The target is UPF0235 protein GH150_05605.

Target sequence: MRVKVRVQPKAAREEVMEQLDGTLKVKTTAPPVKGAANRACIELLAKHFGVKRSNVRIIAGHTSRDKIVEVIGTNQV

Starting antibody Fv, with heavy (HC) and light (LC) chains each numbered sequentially: VH: EVQLQQSGAELVRAGSSVKMSCKASGYTSEWSTINWVKQRPGQGLEWIGYINTNSGKTKYNEKFKGKTTLTVDKSSSTAYMQLRSLTSEDSAVYFCARTDSLDDVYGLDYWGQGTTLTVSS VL: DIQMTQTTSSLSASLGDRVTISCRASQDIDNYLNWYQQKPDGTVSLLIYYASTLQSGVPSRFSGSGSGTDYSLTISNLEQEDIATYFCQQSEDLPGTFGGGTKLEIK

The predicted pose of the binder on its target:
């Protein structure tokens, strides 16, 4: 399954929100440096979908707040 | 140009079900959703839920989860909303409206004309 | 759920006036705030999305502003065709809740 994601780093708390088109807004406390924000995003999405981190993969937008993420073996959230 | 055409007005008895349609024409993407909105007479707007027209994925406002079923027929580009166990509280105008994140529009950018539902006792 | 409040339920103004309609969210919505116009015949259209971005085809006399929890729609140089009810909606998080609406009348 593929989902559009917008990452907000340095947020006050970690949370995942959903917009009218199914885009997920991922708020993370991680700093806006590439590796930290991306790792936090993968972890939050894995928890959100109830899957292992290895089943969540950023497939586009690695250096952008706007990403396309692939999720394998989903339990629907 | 995107257009949404909704089915005609319905007059139905309390306790029955109704299914209304929203036919989309024009550009869509795999991210396109049809959202449904309720407006009771002289009142504001209430978001019911969405359906992704490509995948069939649905999300519901918790208030409507036992009341509504959203479906899509991809071959005809038509979304449907079924309301069950109708009461007078279900009498309203129901809109379908689109958003598509590929267009970078974060609101409902195209609206159908609305379908008026009247539930009689 | 995020609550959206439009405290002014109706508003009267004259042709050519500048009118401002307010909308408040119960929490920060990060500019995911949309404005809709509902004409007297019931038709609904998007005016502004993401707090301040004008939808294609909307006259430039419409503008949006605000951030955080407080947002406004401004109509400059009011015209007869602007008679409508105006709704705000947050699209930060489902359910995408609407304000109660502000009915604009010409006096």
């Amino acid at each position: 399954m593929r989902v559009k994601v917008r990452v907000q780093p340095k947020a006050a708390r970690e949370e995942v929100m959903e917009q009218l088109d199914g885009t997920l807004k991922v708020k993370t406390t991680a700093p806006p440096v590439k590796g930290a924000a991306n790792r936090a995003c993968i972890e939050l999405l894995a928890k959100h979908f109830g899957v292992k981190r290895s089943n969540v993969r950023i497939i586009a937008g690695h250096t952008s707040r706007d990403k396309i993420v692939e999720v394998i073996g989903t339990n629907q959230v | 140009e995107v257009q949404l055409q909704q089915s005609g007005a319905e007059l139905v008895r309390a306790g029955s079900s109704v299914k209304m349609s929203c036919k989309a024409s024009g550009y869509t993407s795999e991210w396109s959703t049809i959202n449904w909105v309720k407006q009771r007479p002289g009142q504001g707007l209430e978001w019911i839920g969405y359906i992704n027209t490509n995948s069939g994925k649905t999300k519901y406002n918790e208030k409507f989860k036992g009341k509504t079923t959203l479906t899509v027929d991809k071959s005809s580009s038509t979304a449907y909303m079924q309301l069950r166990s109708l009461t007078s509280e279900d009498s309203a105008v129901y809109f379908c409206a689109r958003t598509d994140s590929l267009d970078d529009v974060y609101g409902l950018d195209y609206w159908g004309q609305g379908t008026t539902l009247t539930v009689s006792s | 759920d995020i609550q959206m409040t439009q405290t002014t339920s109706s508003l009267s103004a004259s042709l050519g006036d500048r009118v401002t309609i307010s909308c408040r969210a119960s929490q920060d919505i990060d500019n995911y705030l949309n404005w809709y116009q509902q004409k007297p015949d019931g038709t609904v259209s998007l005016l502004i999305y993401y707090a301040s971005t004008l939808q294609s085809g909307v006259p430039s006399r419409f503008s949006g502003s605000g951030s955080g929890t407080d947002y406004s729609l401004t109509i400059s140089n009011l015209e007869q065709e602007d008679i409508a009810t105006y709704f705000c909606q947050q699209s930060e998080d489902l359910p995408g809740t609407f304000g109660g609406g502000t009915k604009l009348e010409i006096k």

All structures and binding effects described here come from a prediction model, not from laboratory experiments.

## Step 1

What happens with HC T33→S in CDR-H1 and HC Y50→L in CDR-H2?

Prediction: The variant binds far worse and has no reliable pose. T33 hydrogen-bonds to the target's L20 backbone and touches D21, while Y50 hydrogen-bonds to target E18 and lies against L20 and G22. Leucine cannot make tyrosine's bond, but either mutation could be responsible.

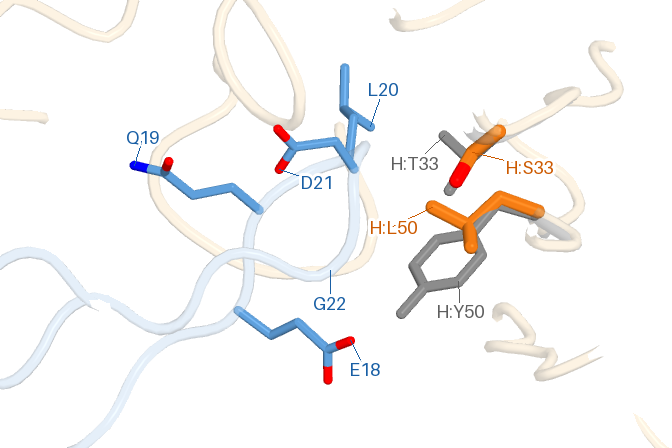
HC T33→S and Y50→L overlaid on the earlier pose, with old side chains gray, new ones orange and target E18 to G22 blue. Throughout, dashed lines are the polar contacts of just the one model drawn; a bond that most other predictions lack is treated as absent in the text.

## Step 2

How does LC D93→V in CDR-L3 fare?

Prediction: It is a far poorer predicted binder, with no dependable placement. D93 touches target M17 and hydrogen-bonds to the E18 backbone. Valine's side chain cannot form that bond, though this may not explain so large a drop.

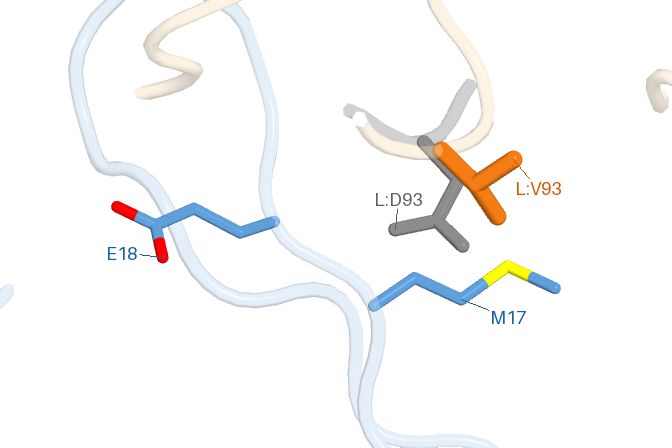
LC D93→V overlaid on the earlier pose, beside target M17 and E18.

## Step 3

What does HC T33→N do?

Prediction: This design binds better and becomes the current lead. Asparagine hydrogen-bonds to the target's D21 backbone instead of L20's, perhaps helped by its longer reach. Elsewhere, HC D104 pairs with target K4, LC S91 bonds to the L20 backbone and LC E92 bonds to Q19. HC K57 loses its salt bridge to target E18, and HC Y50 its packing on L20 and G22.

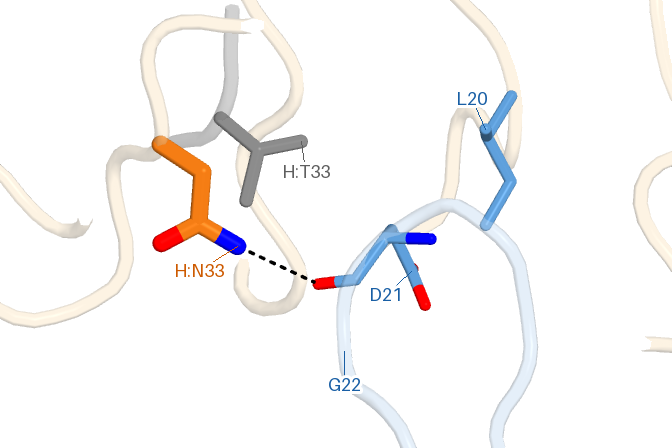
HC T33→N with target L20, D21 and G22.

## Step 4

What about HC W31→M in CDR-H1 with HC T99→W in CDR-H3?

Prediction: The pair binds much worse than the current lead, and its position is uncertain. W31 covers target R2, V3, K4 and I68, and T99 rests against L20 and D21. Methionine may cover those strands less well, or tryptophan may crowd the target loop.

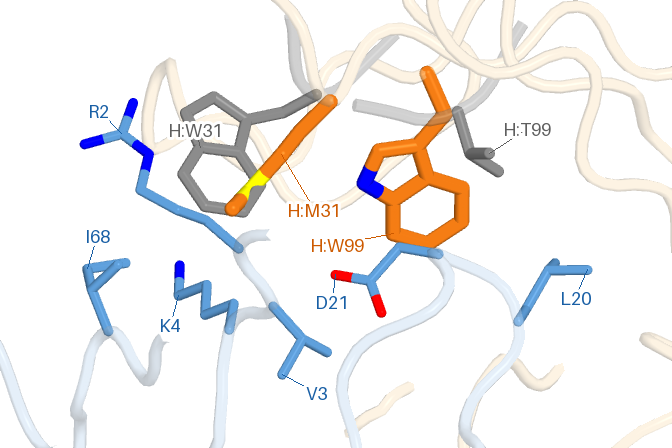
HC W31→M and T99→W near target R2 to K4, L20, D21 and I68.

## Step 5

How do HC T99→R and HC G107→M, both in CDR-H3, compare?

Prediction: Together they make a far poorer predicted binder that finds no clear pose. T99 meets target L20 and D21, while G107 only grazes L20. Either long replacement may lack room there.

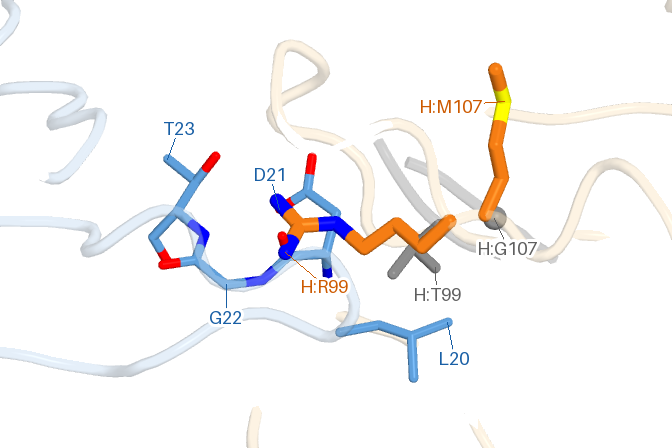
HC T99→R and G107→M overlaid on the earlier pose, by target L20 to T23.

## Step 6

What follows from HC S101→Y in CDR-H3 and LC Y32→Q in CDR-L1?

Prediction: The design binds far worse, without a trustworthy pose. S101 sits against target K4 and D21, its backbone bonded to K4, and LC Y32 leans on target Q19. Crowding at the first site or losing the ring at the second could account for it.

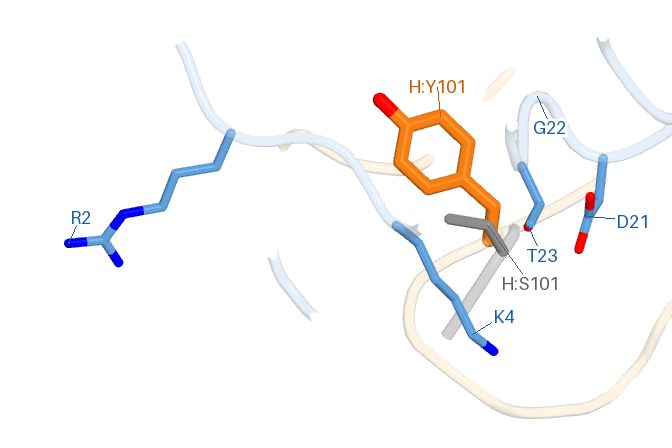
HC S101→Y near target R2, K4 and D21.

## Step 7

What if HC G107→L accompanies LC D93→P?

Prediction: This variant also binds much worse and cannot be placed reliably. In the current lead, G107 brushes target L20 and D93 touches M17. Leucine adds bulk and proline restricts the backbone, but their effects cannot be separated.

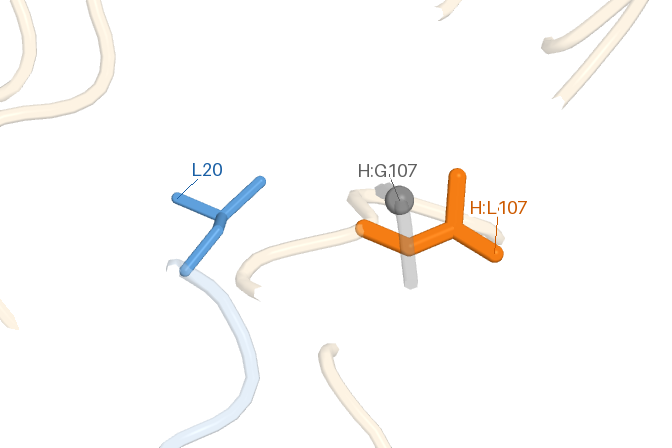
HC G107→L overlaid on the earlier pose, next to target L20.

## Step 8

How do the CDR-H3 neighbours HC S101→A and HC L102→D perform?

Prediction: They give a better predicted binder, and both enter the current lead. A101 keeps the backbone bond to target K4 and the D21 contact, though it stops packing on K4. L102 has no consistent partner, whereas D102 forms a salt bridge with K4, replacing that of HC D104. HC Y50 regains target G22. The new charge pairing plausibly helps, but alanine may contribute too.

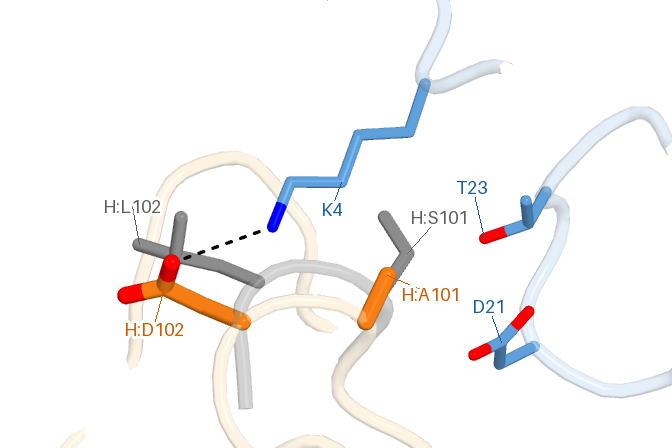
HC S101→A and L102→D with target K4, D21 and T23.

## Step 9

What is the effect of LC L94→N in CDR-L3?

Prediction: The mutant binds far worse, and no convincing pose emerges. L94 lies along target E18, Q19 and L20, with a backbone-to-backbone hydrogen bond to E18. Polar asparagine probably cannot replace the hydrophobic packing that supports this arrangement.

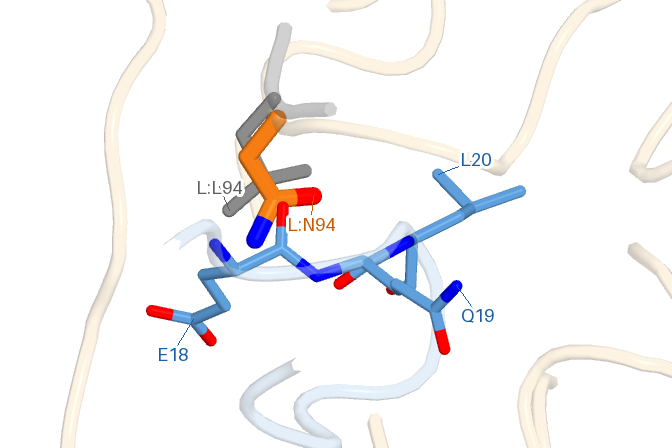
LC L94→N overlaid on the earlier pose, along target E18 to L20.

## Step 10

What comes of HC A101→L?

Prediction: It is a much poorer predicted binder. Leucine retains the backbone bond to target K4 and the D21 contact, and adds packing on K4, while HC Y50 loses target G22. These small shifts do not explain the drop; the larger side chain may simply fit badly.

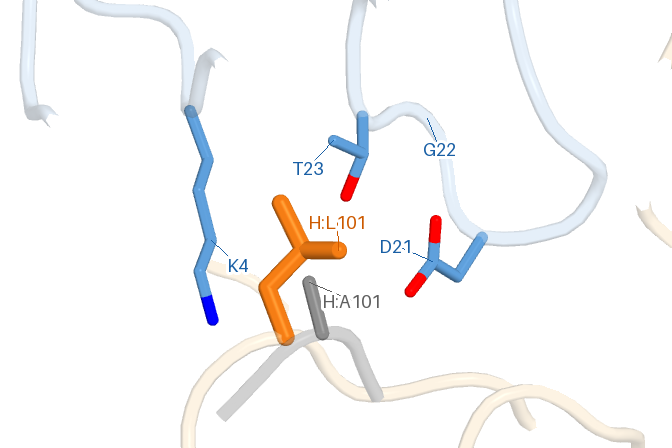
HC A101→L among target K4 and D21 to T23.

## Step 11

How does LC Q89→F with LC D93→V, both in CDR-L3, turn out?

Prediction: The combination binds worse. F89 packs against target L20, which glutamine only skims, and V93 touches M17 just as aspartate does. The contacts offer no clear cause, although valine also fares poorly alone in step 2.

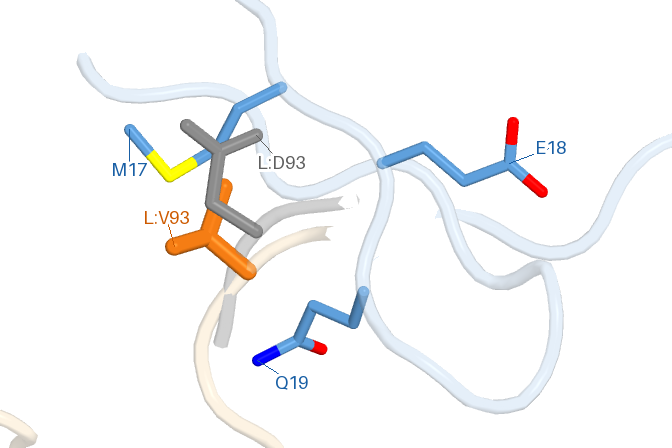
LC D93→V beside target M17 to Q19.

## Step 12

What about HC Y106→R in CDR-H3 with LC E92→N in CDR-L3?

Prediction: A far poorer predicted binder results, with no settled pose. Y106 lightly touches target R6, L20 and D21. E92 packs on target M17 and K25, hydrogen-bonds to Q19 and forms a salt bridge with K25. Neutral asparagine gives up that charge pairing, and arginine might repel target R6; either could matter.

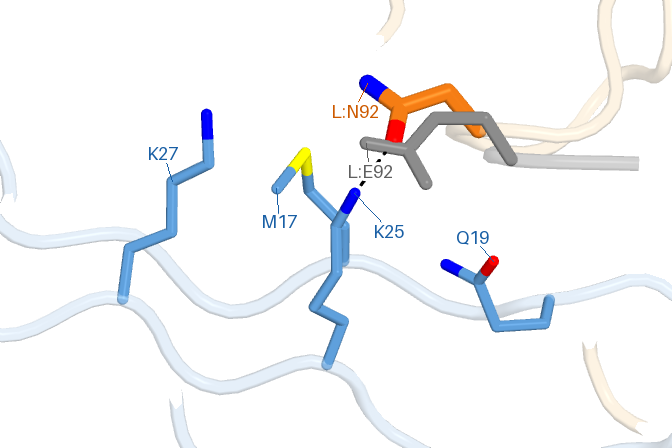
LC E92→N near target M17, Q19, K25 and K27.

## Step 13

What happens with HC Y50→H?

Prediction: The design binds far worse and lacks a credible pose. Y50 hydrogen-bonds to target E18 and packs on E18 and G22. Histidine is aromatic and polar too, but may be too short to reproduce that geometry.

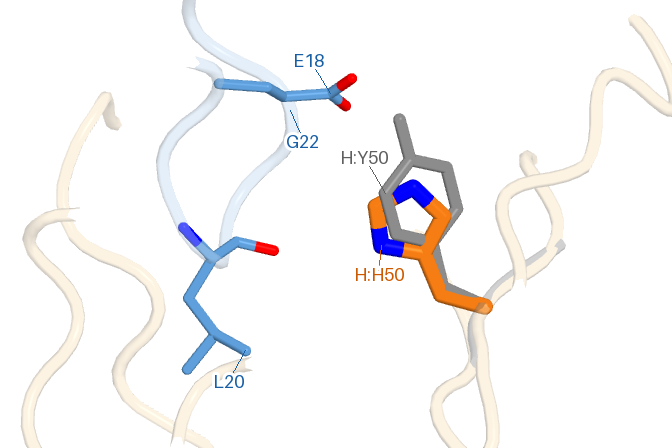
HC Y50→H overlaid on the earlier pose, near target E18, L20 and G22.

## Step 14

How does HC D102→W fare?

Prediction: It is a poorer predicted binder. Aspartate's salt bridge with target K4 gives way to glancing contact with K4 and I68. HC D104 pairs with K4 again, HC A101 packs on it and HC Y106 bonds to target R6, yet these apparently do not compensate. This suggests that charge serves better than bulk here.

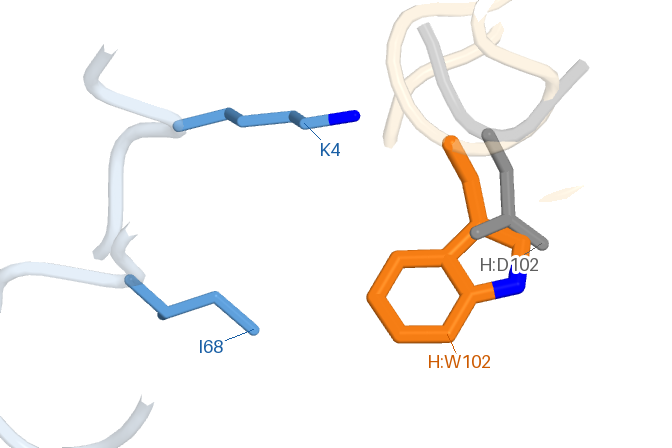
HC D102→W with target K4 and I68.

## Step 15

What do HC Y50→F and LC S91→P in CDR-L3 do together?

Prediction: The pair binds much worse, leaving the pose unresolved. Phenylalanine lacks the hydroxyl with which Y50 bonds to target E18. Proline could distort the backbone through which S91 bonds to target L20. Neither mutation is tested alone.

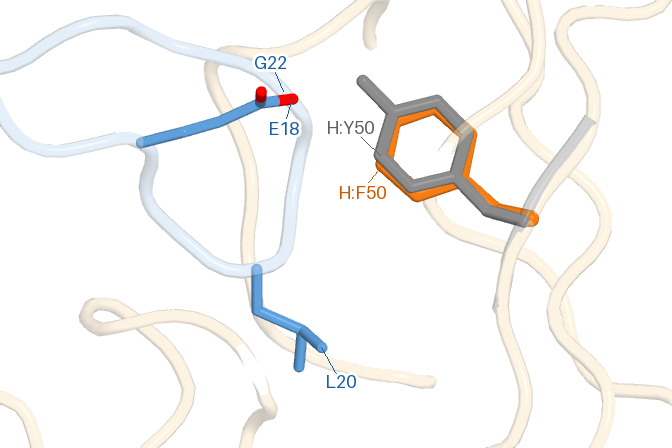
HC Y50→F overlaid on the earlier pose, near target E18, L20 and G22.

## Step 16

What results from HC T99→I with LC D93→K?

Prediction: This design binds better, and both mutations join the current lead. I99 meets target L20 and D21 as threonine does, with a more hydrophobic side chain that may suit L20. K93 keeps the target M17 contact and adds a salt bridge to E15, an acid that aspartate cannot pair with. The gain could come from either or both.

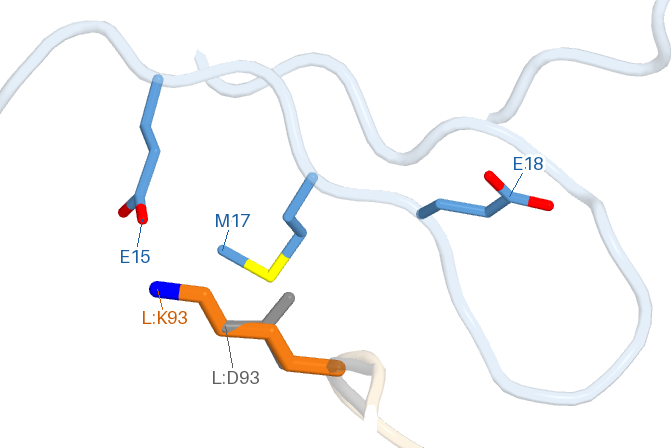
LC D93→K with target E15, M17 and E18.

## The final design

The best design carries HC T33→N, T99→I, S101→A and L102→D, plus LC D93→K. It is predicted to bind far better than the start, with a confidently modelled interface.

Final sequence: VH: EVQLQQSGAELVRAGSSVKMSCKASGYTSEWSNINWVKQRPGQGLEWIGYINTNSGKTKYNEKFKGKTTLTVDKSSSTAYMQLRSLTSEDSAVYFCARIDADDDVYGLDYWGQGTTLTVSS VL: DIQMTQTTSSLSASLGDRVTISCRASQDIDNYLNWYQQKPDGTVSLLIYYASTLQSGVPSRFSGSGSGTDYSLTISNLEQEDIATYFCQQSEKLPGTFGGGTKLEIK

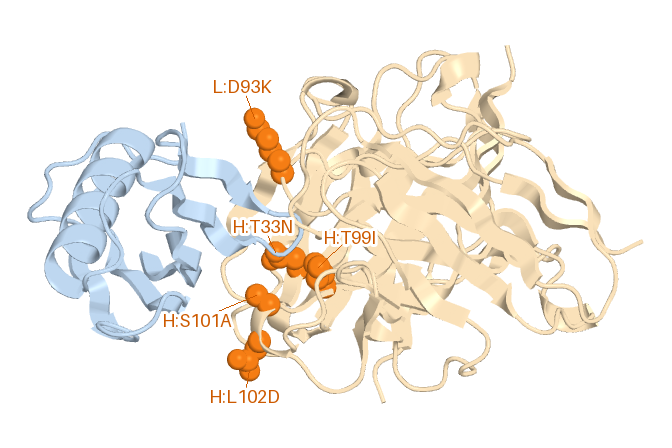
The final complex, with the target pale blue, the binder pale orange and side chains that differ from the start as orange spheres.

## What does this target want?

The predictions favor hydrophobic packing around target L20, supplied by HC W47, I99 and L108 and LC L94, with HC W31 covering the target's R2 to K4 strand. They also favor hydrogen bonds to the target backbone, from HC N33 to D21, HC A101 to K4, LC S91 to L20 and LC L94 to E18.

Opposite charges complete the modelled interface. HC E30 faces target R2, HC D102 faces K4, and LC D30 and E92 face K25. Among the binder's lysines, HC K59 meets target E18 and LC K93 meets E15.

The predictions favor keeping tyrosine at HC 50, a small residue at HC 101, an acid at HC 102 and leucine at LC 94, and avoiding valine at LC 93. Very large side chains at HC 99, bulk at HC 107 and proline at LC 91 or 93 also look unfavorable, though each appears only alongside another mutation.